Q: The target is peptidoglycan-recognition protein SC2 from *Drosophila simulans*, and the binder is an 86-residue minibinder.

The target's sequence: VTIVSKSEWGGRSATSKTSLASYLSYAVIHHTAGNYCSTKAACITQLKNIQAYHMDSLGWADIGYNFLIGGDGNVYEGRGWNVMGAHATNWNSKSIGISFLGNYNTNTLTSAQITAAKGLLSDAVSRGQIVSGYILYGHRQVGSTECPGTNIWNEIRTWSNWKA

The binder's starting sequence: MKIDYPNLSPEERNALFRAIARELGIEVQEGSHPVQVVIYIRNSSGGFVPKNRRPVEPEDAERIRAALEARLDPADVRVAVEPASL

Predicted starting complex, target first:
């Protein structure tokens, strides 16, 4: 899948990076629970806002997710490959975090977003970031949260790697 | 002598937090936590506005809050433990 790099969307450099092991067993799906975006320009604005909140208000090294997917169907680089995220306490070191931009209690997934997410996960397997038998969780399965929102939750439960 | 927190850059504020955590022997992991330490700064109207939120484990929160409070001027800054909103 084509990934819009952090430099392309104008993201700030991480203040530090902790290595993430290869061949992880898990991927965790999130939504940002914030504003939806349906164009590249709007999604870039949301990425910058989220990164600033995570870095400047929460004091994190970077935007917390490894990758994000906009309502425009693009995959955006967050912390990227091989870098530990800040997306699910106790799960950051053993999973990759993928987040859909928007609030998916109300917004719906498009087929382009679903294709992008599945393609990103396939790339994660082929490059050895996660194992082919990885377990896919929604954030609510690994934390006390409604994330990733109703509509993503209903969709990902149909995916072959998802487990209860 | 109190730290002039309102005039610190975001990087300096982050460094202060890390220094306090290190001094207390607390290893703070990034990510979701049940609680947060919130640092409020006085605005021009005399009210306090939240400027930084530090998600932490519940057992660490009060020690961090107290250590921050001890270094900051209460005329300019308030520090509280609150439930995390995420």
């Amino acid at each position: 899948v084509t990934i819009v790099s952090k430099s392309e969307w104008g993201g700030r450099s991480a203040t530090s990076k902790t290595s993430l092991a290869s061949y992880l067993s898990y991927a965790v799906i999130h939504h940002t629970a914030g504003n939806y975006c349906s164009t590249k320009a709007a999604c870039i604005t949301q990425l910058k806002n989220i990164q600033a909140y995570h870095m400047d208000s929460l004091g994190w090294a970077d935007i917390g997710y490894n990758f994000l997917i906009g309502g425009d169907g693009n995959v955006y680089e967050g912390r990227g490959w091989n870098v530990m995220g800040a997306h699910a306490t106790n799960w950051n070191s053993k999973s990759i975090g993928i987040s859909f931009l928007g609030n998916y209690n109300t917004n719906t997934l498009t087929s382009a977003q679903i294709t992008a997410a599945k393609g990103l996960l396939s790339d994660a397997v082929s490059r050895g970031q996660i194992v082919s038998g990885y377990i896919l969780y929604g954030h609510r399965q690994v934390g006390s949260t409604e994330c990733p929102g109703t509509n993503i939750w209903n969709e990902i439960r149909t995916w072959s790697n998802w487990k209860a | 002598m109190k730290i002039d927190y309102p005039n610190l850059s975001p990087e300096e504020r982050n460094a202060l937090f890390r220094a306090i955590a290190r001094e207390l022997g607390i290893e703070v992991q990034e990510g979701s936590h049940p609680v947060q330490v919130v640092i409020y700064i006085r605005n021009s109207s005399g009210g306090f506005v939240p400027k930084n939120r530090r998600p932490v484990e519940p057992e660490d929160a009060e020690r961090i809050r107290a250590a921050l409070e001890a270094r900051l001027d209460p005329a300019d800054v308030r520090v509280a433990v609150e439930p995390a909103s995420l």

Every structure and every verdict on binding discussed here comes from computation, not from an experiment, so whether any of these designs really binds is unknown. The first trial pairs two mutations in the binder, N14L and E30L. What do the old residues do, and what happens?

A: Asn14, on the binder's first helix, uses its side chain to hydrogen-bond the backbone of the target's Met55 and rests against Gly59. Glu30, in a loop, lies against the target's Trp60 and Ala86, bonds the backbone of Ala61 through its side chain, forms a salt bridge with Arg79, and bonds Asn92 through its own backbone. With both changed to leucine, predicted affinity falls, and the starting design stays the best so far. The model gives no reliable placement for the variant, so its new contacts can't be read. A likely reason is that leucine, being uncharged and nonpolar, cannot replace the salt bridge or the side-chain hydrogen bonds.

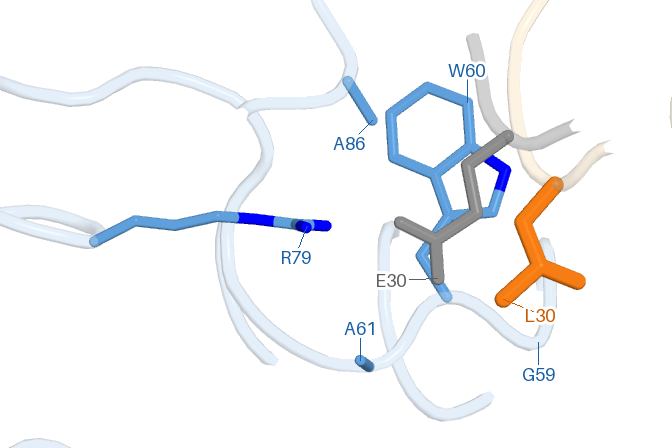
E30L, with the old side chain in gray, the new one in orange and the target's Gly59, Trp60, Ala61, Arg79 and Ala86 in blue, the variant being laid onto the earlier design's pose. Here and below, any dashes link polar atoms that lie close in one sampled model; the text counts only contacts that most of the models share.

Q: The second trial starts again from the original design and combines E30Y with R54T. Tyrosine is at least partly polar. Does that matter, and what is Arg54 doing?

A: Arg54 sits on the binder's second strand, only lightly touching the target's Ser57, Leu58 and Gly59. Glu30 has the contacts already described. Predicted affinity falls here too, so neither mutation is kept. The modelled complex is too uncertain to show what Tyr30 or Thr54 touches. Tyrosine has a hydroxyl but no negative charge, so the salt bridge to the target's Arg79 is probably lost.

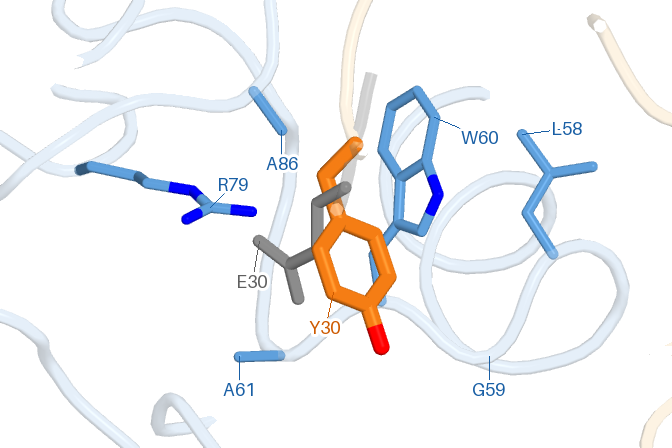
E30Y beside the target's Leu58, Gly59, Trp60, Ala61, Arg79 and Ala86.

Q: Next come K51Y and R54N, both on the second strand. Lys51 has only a slight contact with the target's Ser57, and Arg54 is again at the edge of Ser57, Leu58 and Gly59. Can such light contacts matter?

A: They may. The pair lowers predicted affinity, and the starting design remains the best so far. No dependable pose comes with the result, so the contacts don't explain it directly. One possibility is that asparagine, shorter than arginine and uncharged, gives up reach and charge at position 54, but K51Y could equally be at fault.

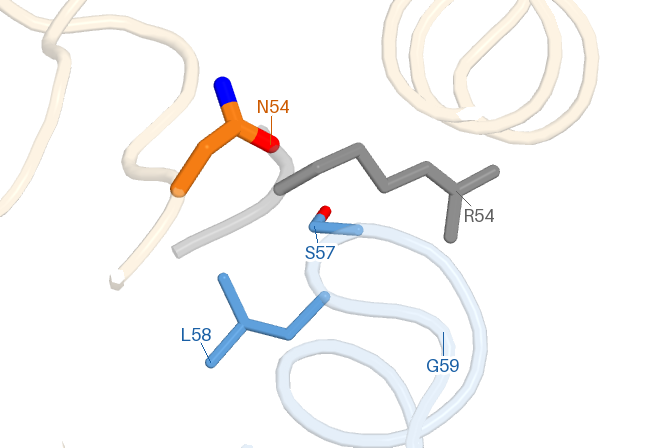
R54N near the target's Ser57, Leu58 and Gly59.

Q: The fourth trial joins E30F to P55W. Pro55, on the second strand, sits against the target's Leu58. Could two large aromatic residues make up for what Glu30 and Pro55 provide?

A: Not according to the prediction: predicted affinity falls, and the best design so far is unchanged. Where Phe30 and Trp55 would settle is unclear from the model. Phenylalanine offers a broad nonpolar surface but no charge for the target's Arg79, which is a plausible cause. The trial can't say how much P55W adds to the loss.

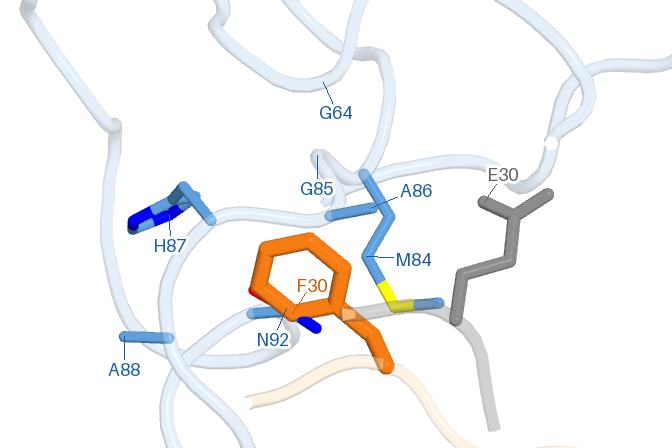
E30F, laid onto the earlier design's pose, with the target's Gly64, Met84, Gly85, Ala86, His87, Ala88 and Asn92.

Q: Trial five changes neighbours on the second strand, N52Q and R53H. What do those two positions contribute beforehand?

A: Asn52 hydrogen-bonds the backbone of the target's Asp56 through its side chain, while Arg53 pairs backbone to backbone with Ser57. With the two mutations together, predicted affinity rises, and this version becomes the best design so far. Gln52 now lies against Ser57 in place of the bond to Asp56. His53 keeps the backbone pairing and adds a side-chain hydrogen bond to Ser57. That added bond may account for the gain, though the two mutations aren't separated.

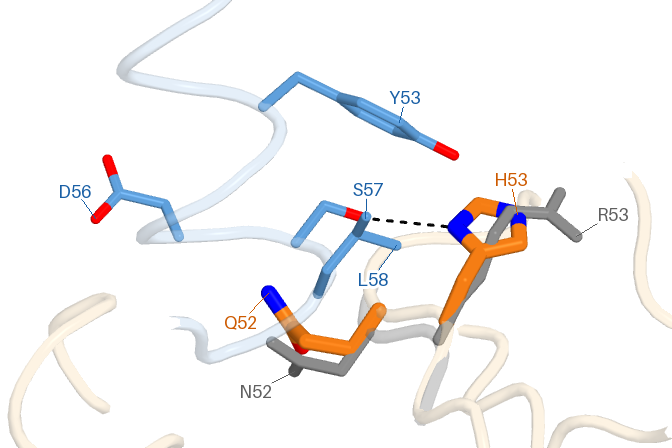
R53H and N52Q facing the target's Tyr53, Asp56, Ser57 and Leu58.

Q: Working from that new best, the next trial has N14H and H53R. The second puts the original arginine back, now beside Gln52. What follows?

A: Before the change, the side chain of Asn14 bonds the backbone of the target's Met55, and His53 bonds Ser57 through both backbone and side chain. Predicted affinity drops sharply, and the best design so far keeps Asn14 and His53. The variant's pose is not trustworthy enough to list contacts. Losing the histidine's side-chain bond to Ser57 is one likely factor, with N14H as a possible second.

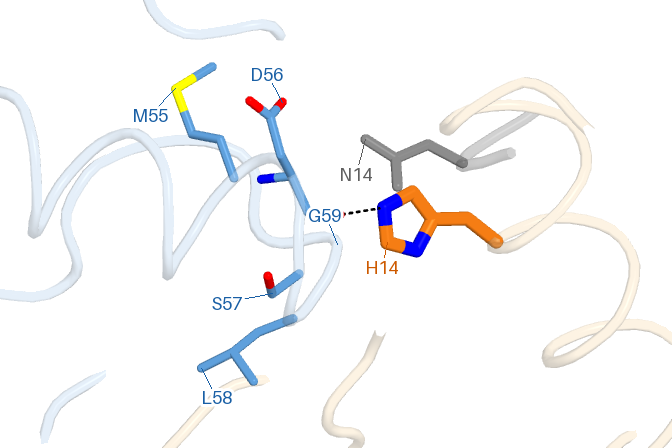
N14H near the target's Met55, Asp56, Ser57, Leu58 and Gly59.

Q: The seventh trial brings in two acidic residues, G31E in the loop and R54E on the strand. Gly31 brushes the target's Trp60, Ala86, Thr89 and Asn92. Arg54 has light contact with Asp56, Ser57, Leu58 and Gly59. Is negative charge welcome there?

A: The combination makes predicted affinity fall steeply, so both mutations are dropped. Again the model doesn't commit to a clear arrangement. At position 54 the change turns a positive charge into a negative one near the target's acidic Asp56, so repulsion is a reasonable suspicion. G31E also replaces the smallest residue with a much larger one, and its share is unknown.

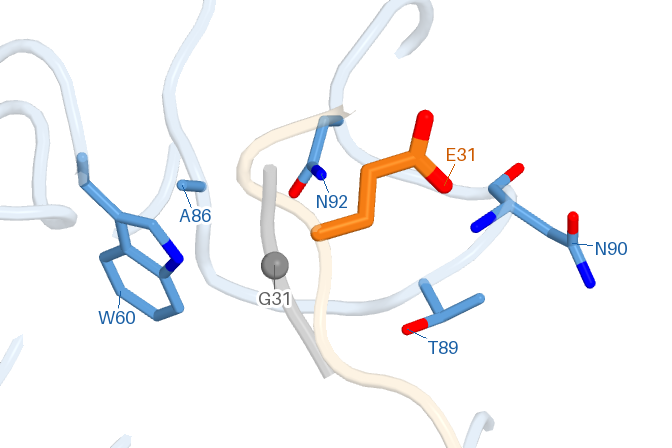
G31E, laid onto the earlier design's pose, with the target's Trp60, Ala86, Thr89, Asn90 and Asn92.

Q: Trial eight pairs N14R with H53Q. Asn14 still holds the backbone of Met55, and His53 still bonds Ser57. Glutamine can hydrogen-bond too, so might it stand in for histidine?

A: Predicted affinity is much lower with this pair, and the best design so far stands. No firm pose shows whether Gln53 reaches the target's Ser57. Arginine is far larger than asparagine and carries a charge, so it may fit poorly at position 14. Glutamine lacks histidine's ring, but the trial can't divide the blame.

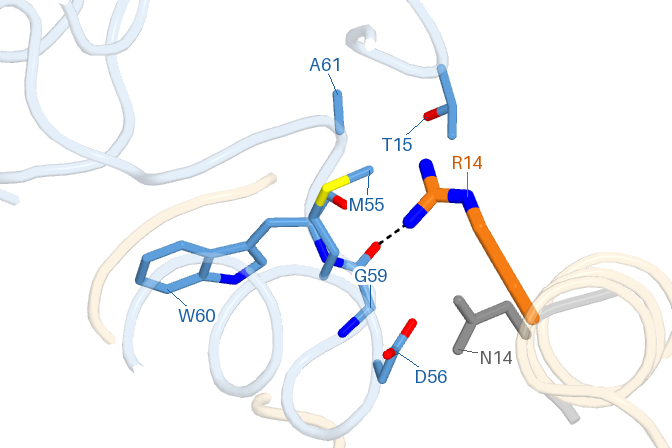
N14R with the target's Thr15, Met55, Asp56, Gly59, Trp60 and Ala61.

Q: Then S32N and R54I. What is the loop serine's role?

A: Ser32 bonds the target's Thr89 through its backbone, not its side chain, and Arg54 keeps its light contacts around Asp56 to Gly59. The two mutations together cost a great deal of predicted affinity, and neither is carried forward. How the variant would sit is left unresolved. Isoleucine removes the positive charge near the target's Asp56, which may hurt. S32N may contribute as well.

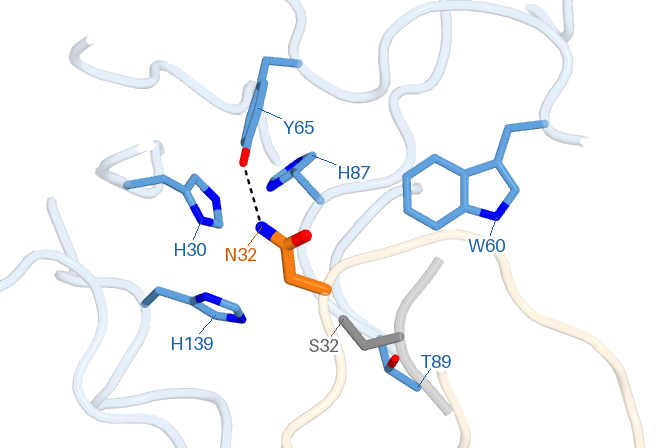
S32N near the target's His30, Trp60, Tyr65, His87, Thr89 and His139.

Q: Trial ten returns to position 30 with E30M, alongside Q52W. Glu30 still has its salt bridge to Arg79, its bond to the backbone of Ala61 and its contact with Trp60 and Ala86. Gln52 lies against Ser57. Is methionine's flexibility any help?

A: It doesn't appear to be. Predicted affinity falls heavily, and the best design so far remains in place. The new side chains can't be located with confidence. Methionine is uncharged, so it cannot pair with the target's Arg79, the same shortcoming shared by leucine, tyrosine and phenylalanine. The bulk of Trp52 is a separate possible problem.

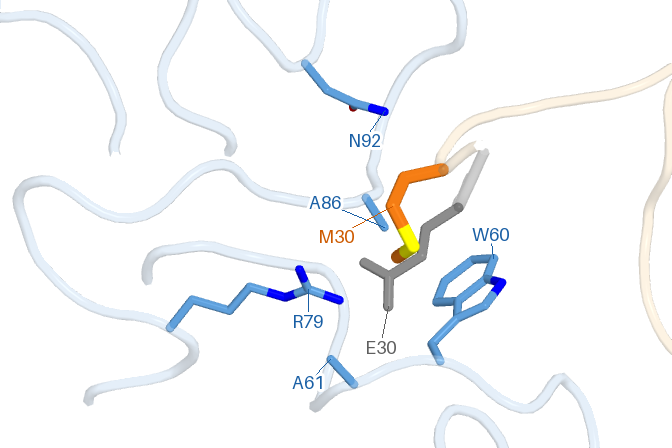
E30M, laid onto the earlier design's pose, with the target's Trp60, Ala61, Arg79, Ala86 and Asn92.

Q: Now H53T with P55M. Threonine is small and polar, and methionine is nonpolar like the proline it replaces. Does that preserve the contacts with Ser57 and Leu58?

A: His53 begins with its backbone and side-chain bonds to the target's Ser57, and Pro55 with its contact on Leu58. The double change lowers predicted affinity, so His53 and Pro55 stay. Whether the old contacts survive is impossible to tell from so uncertain a model. Threonine is smaller than histidine and may not reach as its side chain does, while P55M gives up proline's rigidity.

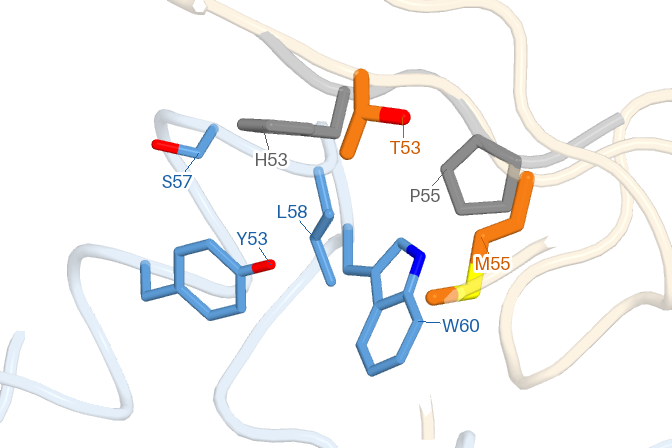
H53T and P55M beside the target's Tyr53, Ser57, Leu58 and Trp60.

Q: The twelfth trial combines K51H and H53N. Lys51 only grazes Ser57, while His53 bonds it. What does the prediction say?

A: It says predicted affinity falls by a wide margin, leaving the best design so far as it was. There is no settled pose to compare. Asparagine is polar, but it is smaller than histidine and has no ring, which may weaken the fit against the target's Ser57. K51H changes at the same time, so this remains a suspicion.

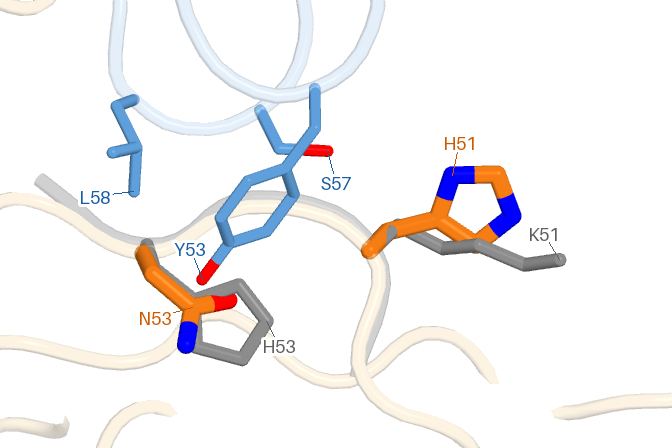
H53N and K51H near the target's Tyr53, Ser57 and Leu58.

Q: R54H and P55F come next. Arg54 lightly touches the stretch from Asp56 to Gly59, and Pro55 rests on Leu58. Phenylalanine would seem to suit a leucine, wouldn't it?

A: On nonpolar character alone, yes. Yet predicted affinity declines strongly, and both mutations are set aside. The contacts of His54 and Phe55 remain unknown. Phenylalanine is bulkier and less rigid than proline, so it may disturb this part of the strand. R54H also shortens the side chain and weakens its positive charge, so the cause stays open.

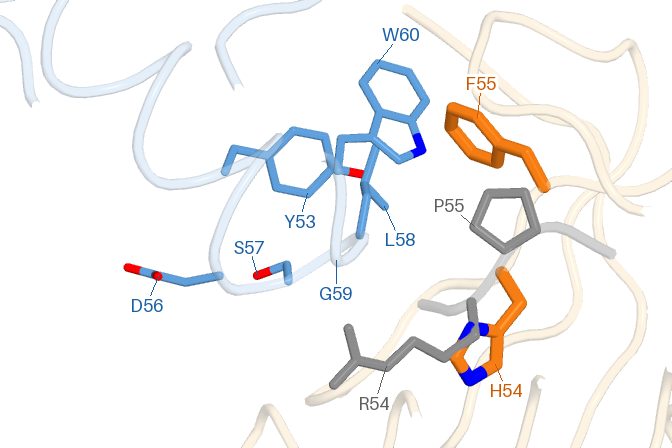
P55F and R54H with the target's Tyr53, Asp56, Ser57, Leu58, Gly59 and Trp60.

Q: Trial fourteen has N14R again, this time with Q52N, which restores the original asparagine at position 52 while His53 stays. How does it compare?

A: Asn14 bonds the backbone of the target's Met55 beforehand, and Gln52 lies against Ser57. Predicted affinity is again far lower, and the best design so far holds. The variant's interface isn't modelled clearly. Arg14 is present in both of its trials and both go badly, which fits the idea that a large charged side chain is unsuitable there, though each trial has a partner mutation.

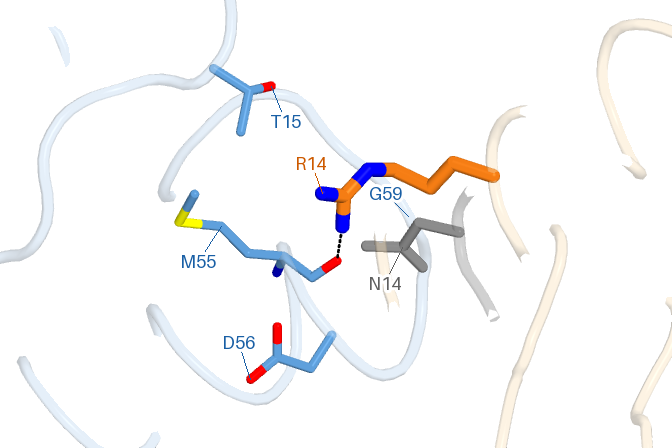
N14R with the target's Thr15, Met55, Asp56 and Gly59.

Q: Next are Q29E, in the loop just before Glu30, and S85R, near the end of the chain. Neither old residue has a steady contact with the target. Can changing them do anything?

A: Yes: predicted affinity rises greatly, and the pair defines a new best design so far. Glu29 now sits against the target's Thr89, and its side chain hydrogen-bonds both the backbone of Asn90 and Asn92. Arg85 makes only a slight contact with Tyr53. The new polar contacts of Glu29 are the more visible explanation, but the mutations arrive together, so S85R can't be ruled out.

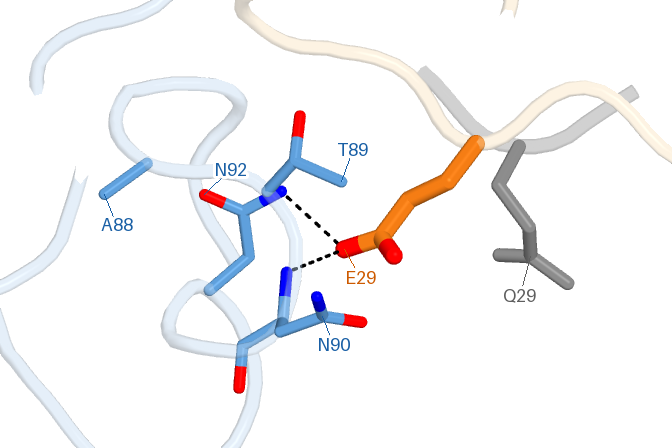
Q29E with the target's Ala88, Thr89, Asn90 and Asn92.

Q: From that design, trial sixteen makes K51T and L86H. Lys51 has its faint contact with Ser57, and Leu86, the last residue, has a similarly faint one with the target's Ser144 and Thr145. What changes?

A: Predicted affinity falls sharply, and the mutations are not retained. This time there are contacts to read: Thr51 still grazes Ser57, His86 lies against Cys147, and the binder's unchanged Arg54 settles against Leu58. These look like gains, so the contacts don't explain the loss.

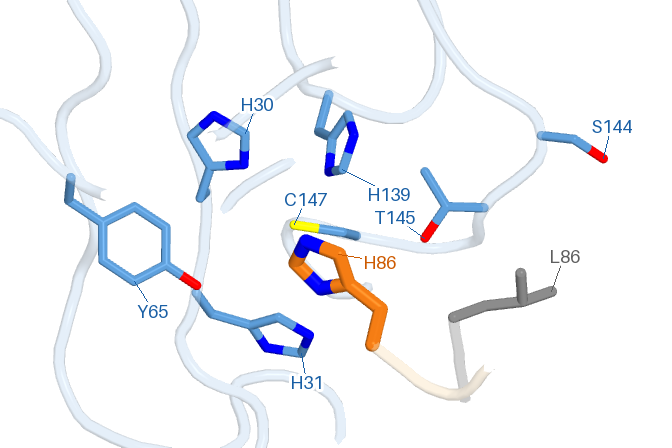
L86H with the target's His30, His31, Tyr65, His139, Ser144, Thr145 and Cys147.

Q: L86H appears again in the next trial, now with P58R on the second helix. Pro58 has no steady contact with the target. Is the result different?

A: No, predicted affinity is again much reduced, and the best design so far keeps Pro58 and Leu86. Arg58 finds no steady partner, and His86 touches Ser144 and Thr145 as lightly as leucine does. Arg54 gains contact with Leu58, but Gln52 loses its contact with Ser57. That loss may contribute, though it seems small beside the size of the drop.

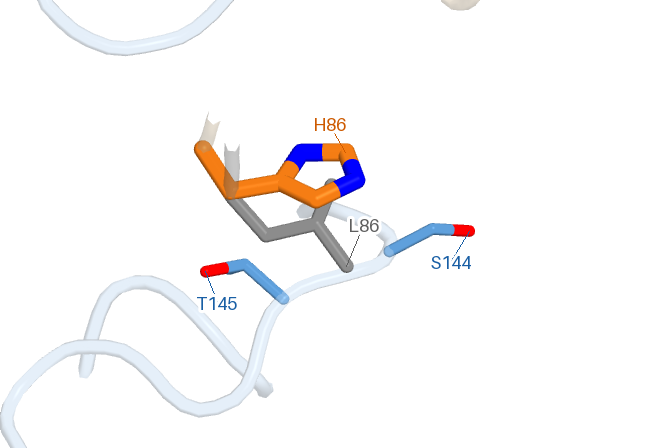
L86H beside the target's Ser144 and Thr145.

Q: Trial eighteen combines A21L, on the first helix, with H33Y, in the loop. Ala21 has no steady target contact, and His33 only skims Thr89. What does this pair do?

A: It brings a rise in predicted affinity and becomes the best design so far. Leu21 still makes no steady contact with the target, while Tyr33 now lies firmly against Thr89. Tyrosine's larger aromatic side chain probably covers that residue better than histidine does. A21L might help indirectly, and the trial doesn't separate the two.

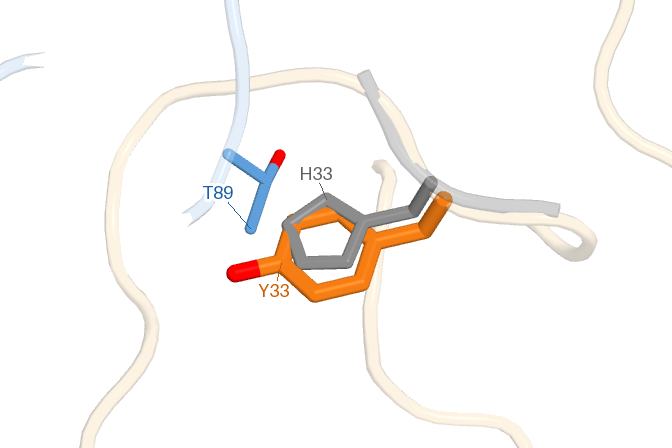
H33Y against the target's Thr89.

Q: Which design is the overall best, and how does it differ from the start?

A: It is this last one, carrying N52Q, R53H, Q29E, S85R, A21L and H33Y. Its predicted affinity is far above the starting design's, and its interface is modelled with confidence. In it, Gln52 both touches Ser57 and bonds the backbone of Asp56 through its side chain.

The final binder's sequence: MKIDYPNLSPEERNALFRAILRELGIEVEEGSYPVQVVIYIRNSSGGFVPKQHRPVEPEDAERIRAALEARLDPADVRVAVEPARL

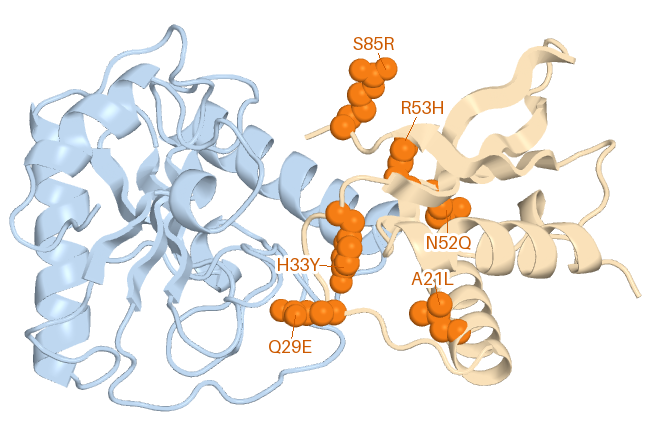
The whole final complex, with the target in pale blue, the binder in pale orange and the side chains that differ from the start as orange spheres.

Q: So what does this target want from a binder?

A: The predictions favor an acidic, polar loop against the target's Trp60, Arg79 and Ala86 to Asn92. Position 30 needs glutamate: every uncharged replacement tried there accompanies a loss. Glutamate at 29 and tyrosine at 33 look favorable, each with a partner mutation that may share the credit. Small residues at 31 and 32 are the safer choice.

Against the target's helix around Met55 to Leu58, the predictions favor asparagine at 14, glutamine at 52, histidine at 53 and proline at 55. Larger side chains at 14, non-aromatic ones at 53 and bulky or flexible ones at 55 are best avoided. Arginine at 54 and lysine at 51 also seem worth keeping, despite their light contacts, as is leucine at 86, although the contacts don't show why. Nearly all of this rests on paired mutations, so each preference is a lead to test singly, not a settled rule.